Scientist: The surface in question is a strand, its neighbouring loops and part of a helix on glycerophosphodiester phosphodiesterase from Enterobacterales. A 74-residue minibinder covers it.

The target sequence is: MNKDWPYPPIVAHRGGGSLAPENTLAAIDVGARYGHKMIEFDAKLSQDGQIFLLHDDTLERTSNGWGVAGELAWEKLIQLDAGDWFSKAFRGERLPLLSEVAARCAQHGMAANIEIKPTTGTDAPTGRVIALAARALWQGQPIPPCCPLFPLTRWPPHNSLPLSYHADCCWINGMTTGRH

The starting binder, our initial parent sequence, is: MEERTKRVLRDIERIILSSSASQFEEVRREVQEKARRKKLIRVGLRAAGGHLYAIVDPLPSEEQRRELRRLRRR

Co-folded model of the target and the binder:
């Protein structure tokens, strides 16, 4: 394994691609069944600061909820169904917390590519909170999380420009930021 | 069923691991052609830190798509 670049070369989109409801624990399990060693997913903050998975700003495409997800407290978000939109076989699937995702990745031996999806107007605070939580949640795992496309302006404290050419920006590997 | 998809994924992994980032366009074309020809996955090649990797989206088979449409109608 290359110590300077530990990431597996095949990354499953949103856990399980088009085979399961995106950004759910069920999708991660499907990804594991296909032998994936690394997944990509989208992380966002609730109104009261809980970190959960959702791609869109709003809830309607991938859940039975309505409106801007980041404007709802976690108490409301946890009640939503995130699987039925995909098929009835997945009814009851929840929007997962990042902590639940980290545990499931550890269970499957999977690395994570975390795309940070701020609610409009919350870019820097969202990125900092999620990056700090990811570092803590993956502590002790063989492969650290990769958080591409997030500006590392607040981590470390000094600013660096995000990678503008692709979906990869690993804050833990500062040597790859901003160079092409 | 899913064994065909796993085989394509292993083939793509092998191509990527035997290549360097300087070969990006050649590798991208080969990987995307393999994925498109089989209709089992959608793939996007990426490069970072001198390394190639792929974001993949495994697709349902035609049979799985019919099953999913049937389940969604309820």
């Amino acid at each position: 394994m290359n110590k300077d670049w530990p990431y597996p070369p095949i990354v499953a989109h949103r856990g399980g691609g088009s085979l399961a409801p995106e950004n759910t624990l069920a999708a991660i399990d499907v990804g594991a069944r296909y032998g994936h060693k690394m997944i990509e997913f989208d992380a966002k903050l609730s109104q009261d600061g809980q970190i959960f998975l959702l791609h869109d700003d709003t809830l309607e495409r991938t859940s039975n909820g309505w409106g801007v997800a980041g404007e709802l407290a976690w108490e409301k978000l946890i009640q939503l169904d995130a699987g039925d939109w995909f098929s009835k076989a997945f009814r009851g699937e929840r929007l997962p917390l990042l902590s639940e995702v980290a545990a499931r990745c550890a269970q499957h031996g999977m690395a994570a590519n975390i795309e940070i999806k701020p609610t409009t107007g919350t870019d820097a605070p969202t990125g900092r909170v999620i990056a700090l939580a990811a570092r803590a949640l993956w502590q002790g795992q063989p492969i650290p999380p990769c958080c591409p496309l997030f500006p590392l302006t607040r981590w470390p404290p000094h600013n660096s420009l995000p990678l503008s050419y692709h979906a990869d920006c690993c804050w833990i590997n500062g040597m790859t930021t901003g160079r092409h | 069923m899913e064994e065909r998809t796993k085989r394509v994924l292993r083939d793509i992994e092998r191509i990527i691991l035997s290549s360097s980032a300087s070969q990006f366009e050649e590798v991208r074309r080969e990987v995307q052609e393999k994925a498109r020809r089989k209709k089992l996955i959608r793939v996007g090649l990426r490069a970072a830190g001198g390394h190639l990797y792929a974001i993949v989206d495994p697709l349902p088979s035609e049979e799985q798509r019919r099953e999913l449409r049937r389940l969604r109608r309820r």

Colleague: Every structure and outcome here is a computational prediction, and none comes from an assay. Each mutant is compared with the parent sequence, the best design up to that point.

Scientist: How do asparagine in place of the binder's Ala48, leucine in place of Ala54 and isoleucine in place of Val56 alter recognition?

Colleague: Predicted recognition worsens sharply. Positions 54 and 56 lie on the binder's second strand, which pairs with the target's strand through backbone hydrogen bonds. The larger side chains add contacts with target Ile10 and His36, and Asn48 reaches target Asp168. However, the binder shifts and its first helix loses target Tyr34, perhaps through crowding.

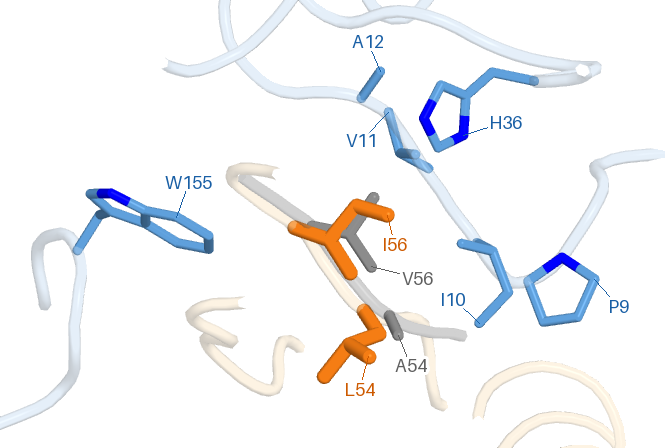
Isoleucine in place of Val56 and leucine in place of Ala54 near target Ile10 and His36, with old side chains gray, new ones orange and target residues blue. In every panel, a dashed line is a polar contact in that particular model; the description keeps to bonds found in a majority of the models.

Scientist: Explain what glutamate in place of Leu9 and leucine in place of Pro60 do to binding.

Colleague: They leave predicted binding about the same. In the first helix, Glu9 trades a nonpolar contact with target His36 for a hydrogen bond, plausibly an even exchange. In a loop, Leu60 keeps target Leu19 but loses target Ser18.

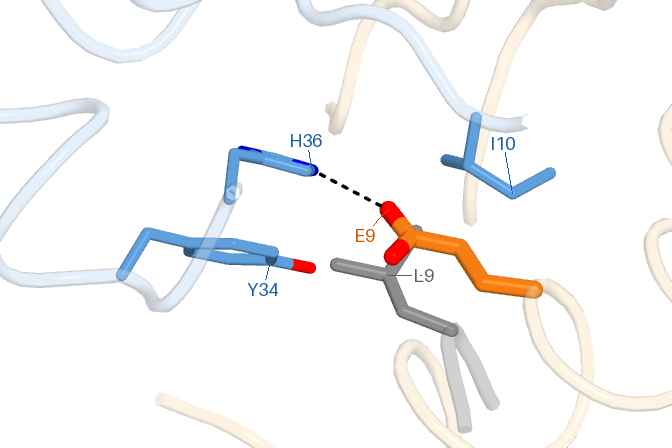
Glutamate in place of Leu9, near target Ile10, Tyr34 and His36.

Scientist: Are tyrosine in place of Leu17, alanine in place of Ile55 and tyrosine in place of Leu59 likely to make the binder stickier?

Colleague: No, it is predicted to be far less sticky. Ile55 rests against target Val11 and His13, whereas the small alanine reaches only His13. Tyr17 leaves target Pro9 for Lys3, and position 59 stays marginal. The binder moves, losing helix contacts with target Tyr34 and His36.

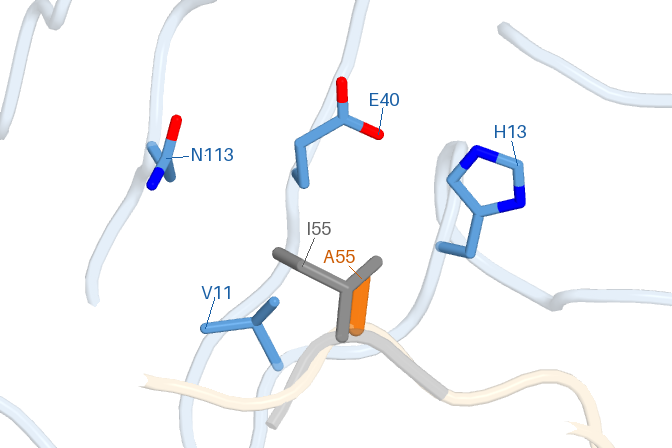
Alanine in place of Ile55, near target Val11, His13, Glu40 and Asn113.

Scientist: How does a mutant with asparagine in place of Tyr53 and tyrosine in place of Val56 look for binding?

Colleague: Very poor, by prediction. Asn53 gives up ring contact with target Pro9 for a backbone hydrogen bond to target Pro8. Tyr56 touches more of the target and hydrogen-bonds to its His36, but the binder repositions and the first helix again loses target Tyr34. Local gains may cost contacts elsewhere.

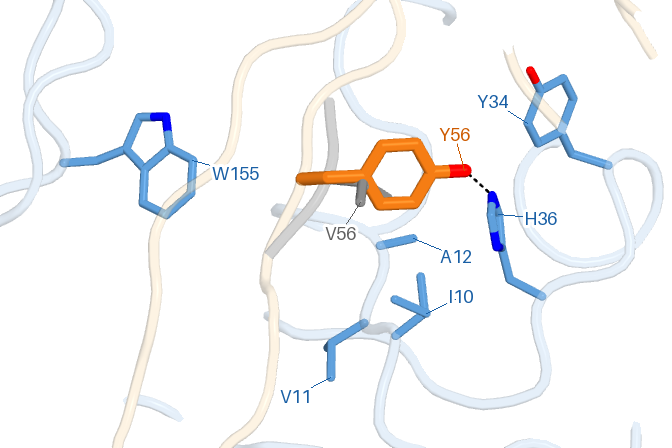
Tyrosine in place of Val56, near target Ile10, Ala12, Tyr34 and His36.

Scientist: How do arginine in place of Gly49 and threonine in place of Asp57 alter recognition?

Colleague: Predicted recognition improves. Gly49, in a loop, has no lasting contact, while arginine's long side chain lies against target Trp5 and Gly174. On the second strand, Thr57 exchanges aspartate's hydrogen bonds with target Ser18 for one with target His13. Either swap could be responsible, and both enter the parent sequence.

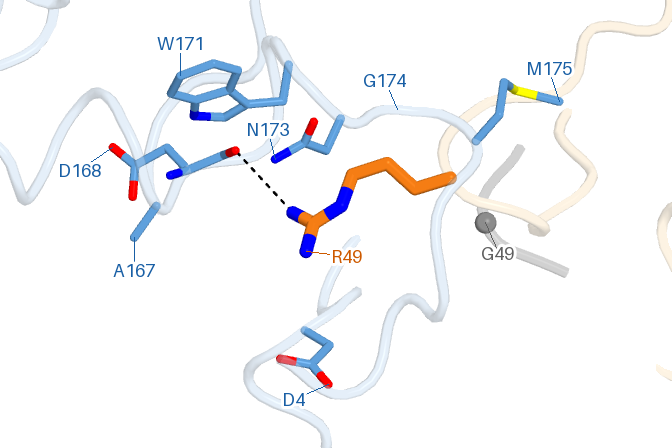
Arginine in place of Gly49, near target Asp168, Trp171 and Gly174.

Scientist: Explain the effect of glycine in place of Leu9, phenylalanine in place of Leu52 and isoleucine in place of Leu59.

Colleague: They impair predicted binding. Gly9 has no side chain to meet target His36, and glycine also tends to destabilise helices. Positions 52 and 59 only graze the target before and after, so position 9 is the likeliest cause.

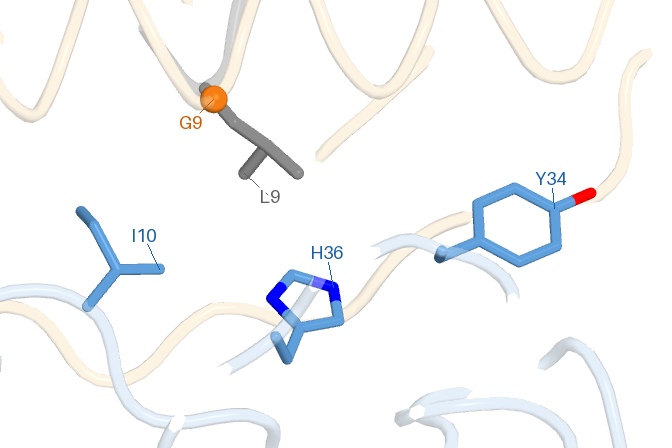
Glycine in place of Leu9, near target Ile10, Tyr34 and His36.

Scientist: Are tyrosine in place of Ala48 and aspartate in place of Leu52 likely to make it stickier?

Colleague: No, likely less sticky in the model. Tyr48, on the first strand, keeps target Trp5 and adds Asn173 and Gly174, but the binder's Thr57 loses its hydrogen bond to target His13. Asp52 hardly meets the target, though a charge replacing leucine might unsettle the binder's fold.

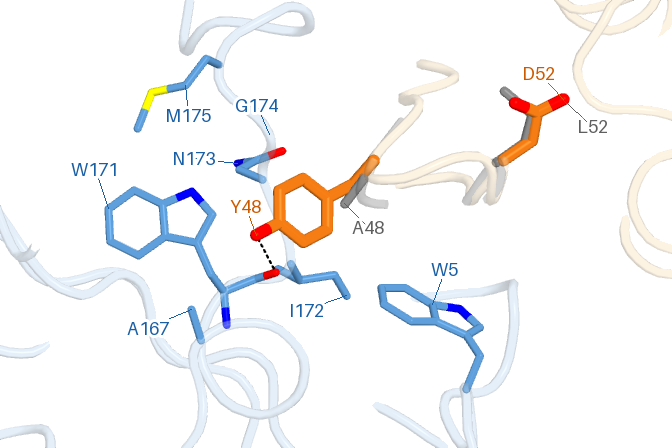
Tyrosine in place of Ala48 and aspartate in place of Leu52, with target Trp5, Asn173 and Gly174.

Scientist: How do histidine in place of Gly50, leucine in place of Ala54 and glycine in place of Arg72 look?

Colleague: Poor, as predicted binding deteriorates. Arg72, in the third helix, touches target Phe86 and Ser87 and hydrogen-bonds to the Phe86 backbone, all of which glycine forfeits. Leu54 reaches target Ile10 while the binder's Ile12 loses it. Position 50 stays out of contact.

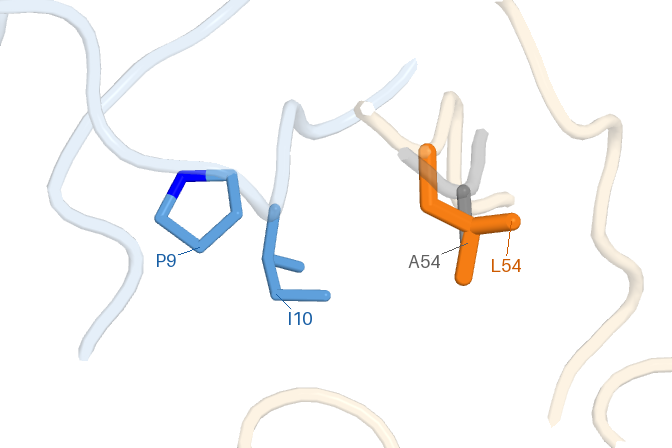
Leucine in place of Ala54, near target Pro9 and Ile10.

Scientist: How do isoleucine in place of Glu2, leucine in place of Pro58 and glutamine in place of Arg74 alter recognition?

Colleague: Predicted recognition is essentially unchanged. Ile2 still lies against target Arg33 and Tyr34, without the salt bridge to Arg33. Leu58 keeps the backbone bond to target Ser18 and adds target Gly16 and Tyr34, while Gln74 largely releases target Lys88. Gains and losses may cancel.

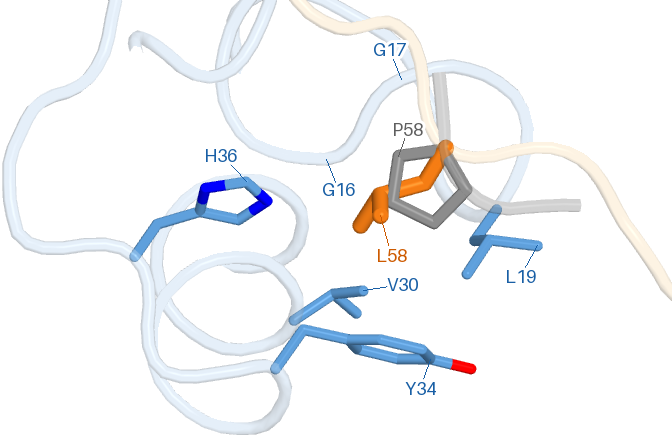
Leucine in place of Pro58, near target Gly16, Leu19 and Tyr34.

Scientist: Explain what lysine in place of Ile16, asparagine in place of Ala47 and isoleucine in place of Val56 do.

Colleague: They severely impair predicted binding. Ile16 skims target Pro9 and Ile10, a nonpolar patch ill suited to a charge. Lys16 makes no lasting contact, and its helix neighbours Glu13 and Leu17 lose target Pro9. Ile56 adds target His36, the binder's Arg49 loses target Trp5, and position 47 stays clear. No single cause is isolated.

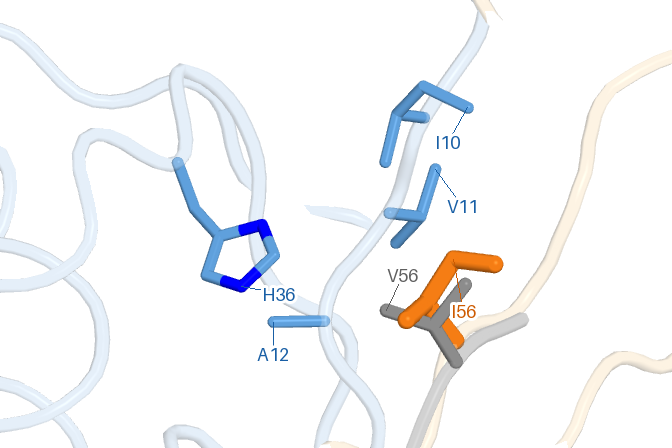
Isoleucine in place of Val56, near target Ile10, Val11 and His36.

Scientist: Are alanine in place of Thr5 and threonine in place of Ile16 likely to make it stickier?

Colleague: No, the prediction is less sticky. Ala5 loses threonine's contact with target Tyr34, Thr16 only brushes target Pro9, and the binder's Leu9 loses target His36. Smaller side chains seem to loosen the first helix's hold.

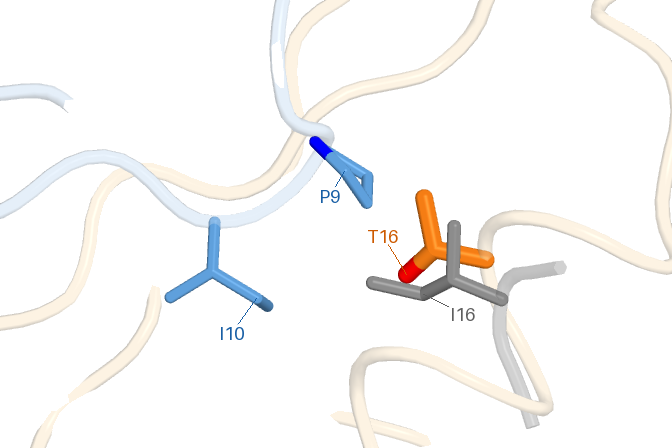
Threonine in place of Ile16, near target Pro9 and Ile10.

Scientist: How do isoleucine in place of Ala54, tryptophan in place of Val56 and serine in place of Leu59 look?

Colleague: Poor, with weaker predicted binding. Trp56 leaves target Ile10 and hydrogen-bonds to target His36, Ile54 picks up Ile10, and Ser59 stays peripheral. The strand pairing survives, but the first helix loses target Tyr34, again suggesting too much bulk on the strand.

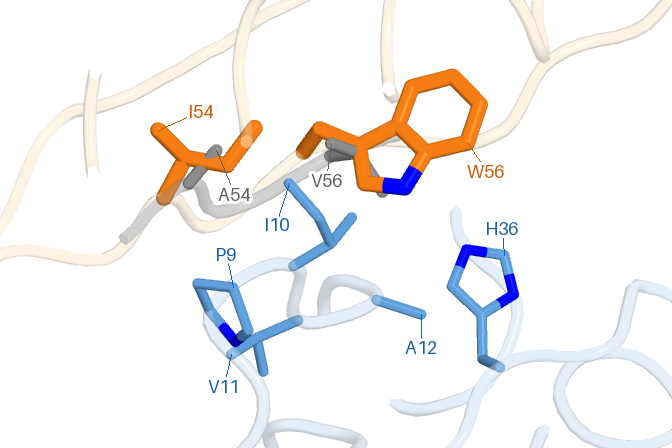
Tryptophan in place of Val56 and isoleucine in place of Ala54, near target Ile10 and His36.

Scientist: How do aspartate in place of Met1, methionine in place of Ile12 and glutamine in place of Leu71 alter recognition?

Colleague: Predicted recognition improves. Leu71, in the third helix, only skims a largely polar target loop, whereas glutamine's amide hydrogen-bonds to Ser87 there. That is a plausible cause, though not isolated. Position 1 stays out of contact, and Met12 touches target Ile10 less than isoleucine does. All three swaps join the parent sequence.

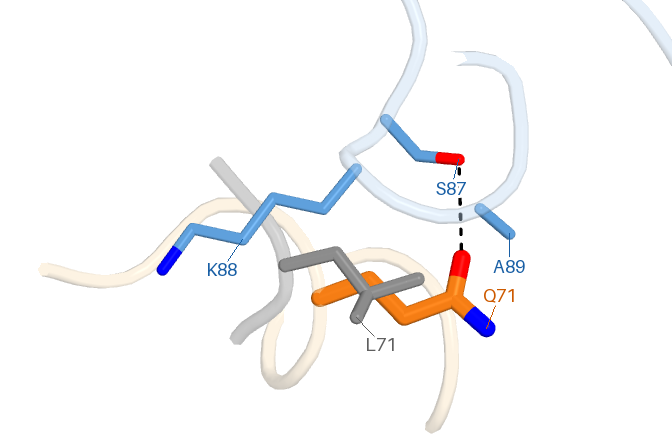
Glutamine in place of Leu71, near target Ser87, Lys88 and Ala89.

Scientist: Explain what methionine in place of Leu17 and leucine in place of Ala47 do.

Colleague: They leave predicted binding much as it is. Methionine, also nonpolar, meets target Pro9 as leucine does, and position 47 remains outside the interface.

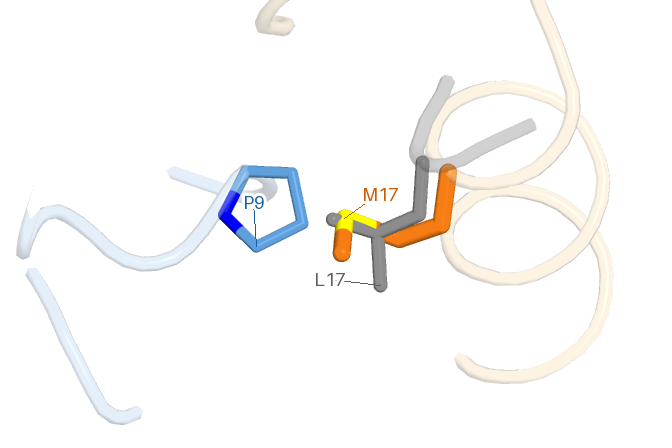
Methionine in place of Leu17, beside target Pro9.

Scientist: Are isoleucine in place of Glu2, glutamate in place of Arg14 and phenylalanine in place of Tyr53 likely to make it stickier?

Colleague: No, predicted stickiness is about the same. Phe53 retains target Trp5 and Pro9, so the ring seems to matter more than the hydroxyl. Position 14 has no lasting contact. Ile2 forgoes the salt bridge to target Arg33, and the binder's Lys6 loses its hydrogen bond there, at little apparent cost.

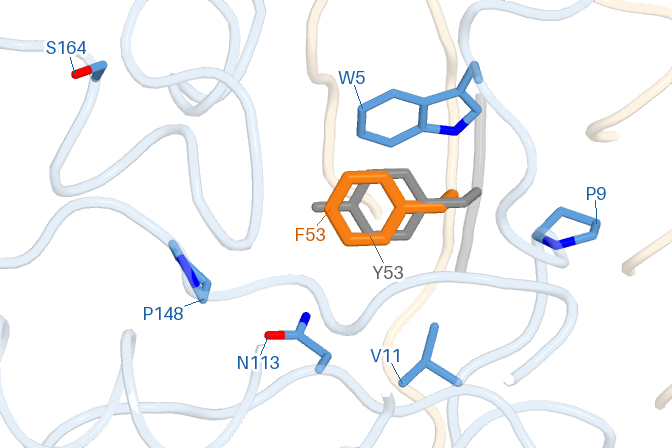
Phenylalanine in place of Tyr53, near target Trp5, Pro9 and Asn113.

Scientist: How do aspartate in place of Glu2, glycine in place of Ile16 and methionine in place of Ala48 look?

Colleague: Very poor, as predicted binding deteriorates sharply. The shorter Asp2 loses target Arg33, making only a backbone hydrogen bond to target Tyr34. Gly16 nearly loses target Pro9 and may weaken the helix. Met48 keeps target Trp5 and adds Cys146, but the binder sits differently.

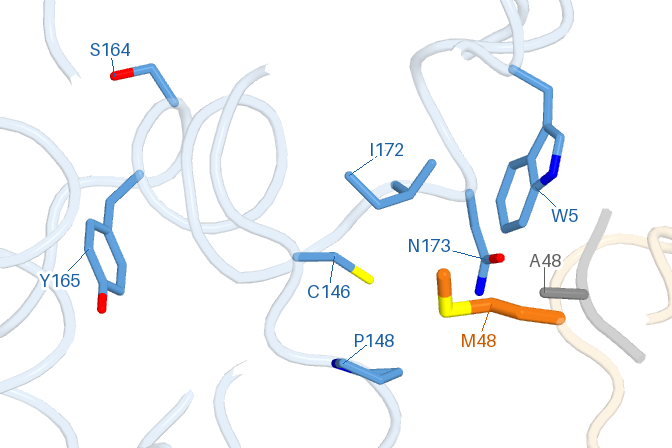
Methionine in place of Ala48, near target Trp5, Cys146 and Ser164.

Scientist: How do glutamine in place of Glu13 and glutamate in place of Arg73 alter recognition?

Colleague: Predicted recognition hardly changes. Gln13 lies against target Pro9 and Ile10 just as glutamate does, suggesting that shape counts more than charge there. Position 73 only brushes target Lys88 either way.

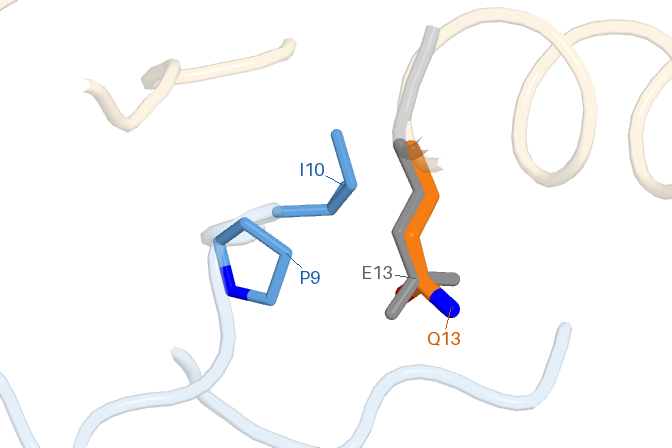
Glutamine in place of Glu13, near target Pro9 and Ile10.

Scientist: Which design is best overall?

Colleague: The parent sequence carrying Asp1, Met12, Arg49, Thr57 and Gln71. It is predicted to bind better than the start, with a confidently modelled interface. In that model, Arg49 meets target Trp5 and Pro162, and Thr57 rests on target Gly17 and Ser18 without its earlier bond to His13.

Its sequence is: DEERTKRVLRDMERIILSSSASQFEEVRREVQEKARRKKLIRVGLRAARGHLYAIVTPLPSEEQRRELRRQRRR

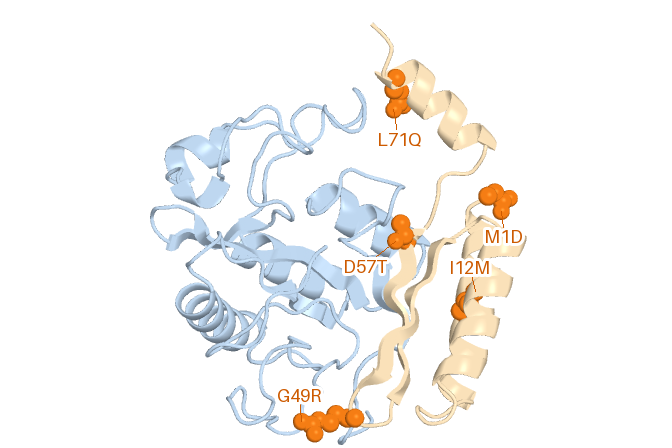
The final complex, with the target pale blue, the binder pale orange and side chains that differ from the start as orange spheres.

Scientist: So what does this target want from a binder?

Colleague: The predictions favor a strand whose positions 54 to 58 pair with the backbone of target Pro9, Val11, His13 and Ser18. They favor small Ala54 and Val56, nonpolar Ile55 and an aromatic ring at 53. In the first helix, they favor Thr5 and Lys6 against target Tyr34, leucine or glutamate at 9 for target His36, and nonpolar residues at 16 and 17 over target Pro9. At the edges, they favor Arg49 beside target Trp5, along with Thr57, and the hydrogen-bonding Gln71 and Arg72 at target Ser87 and Phe86.

They argue against larger residues at 48, 54 or 56, glycine at helix contacts, and small or charged residues at 16. These swaps all come with others, so the individual lessons are inferences. Across the predictions, extra contacts do not pay when they cost the first helix its hold on target Tyr34.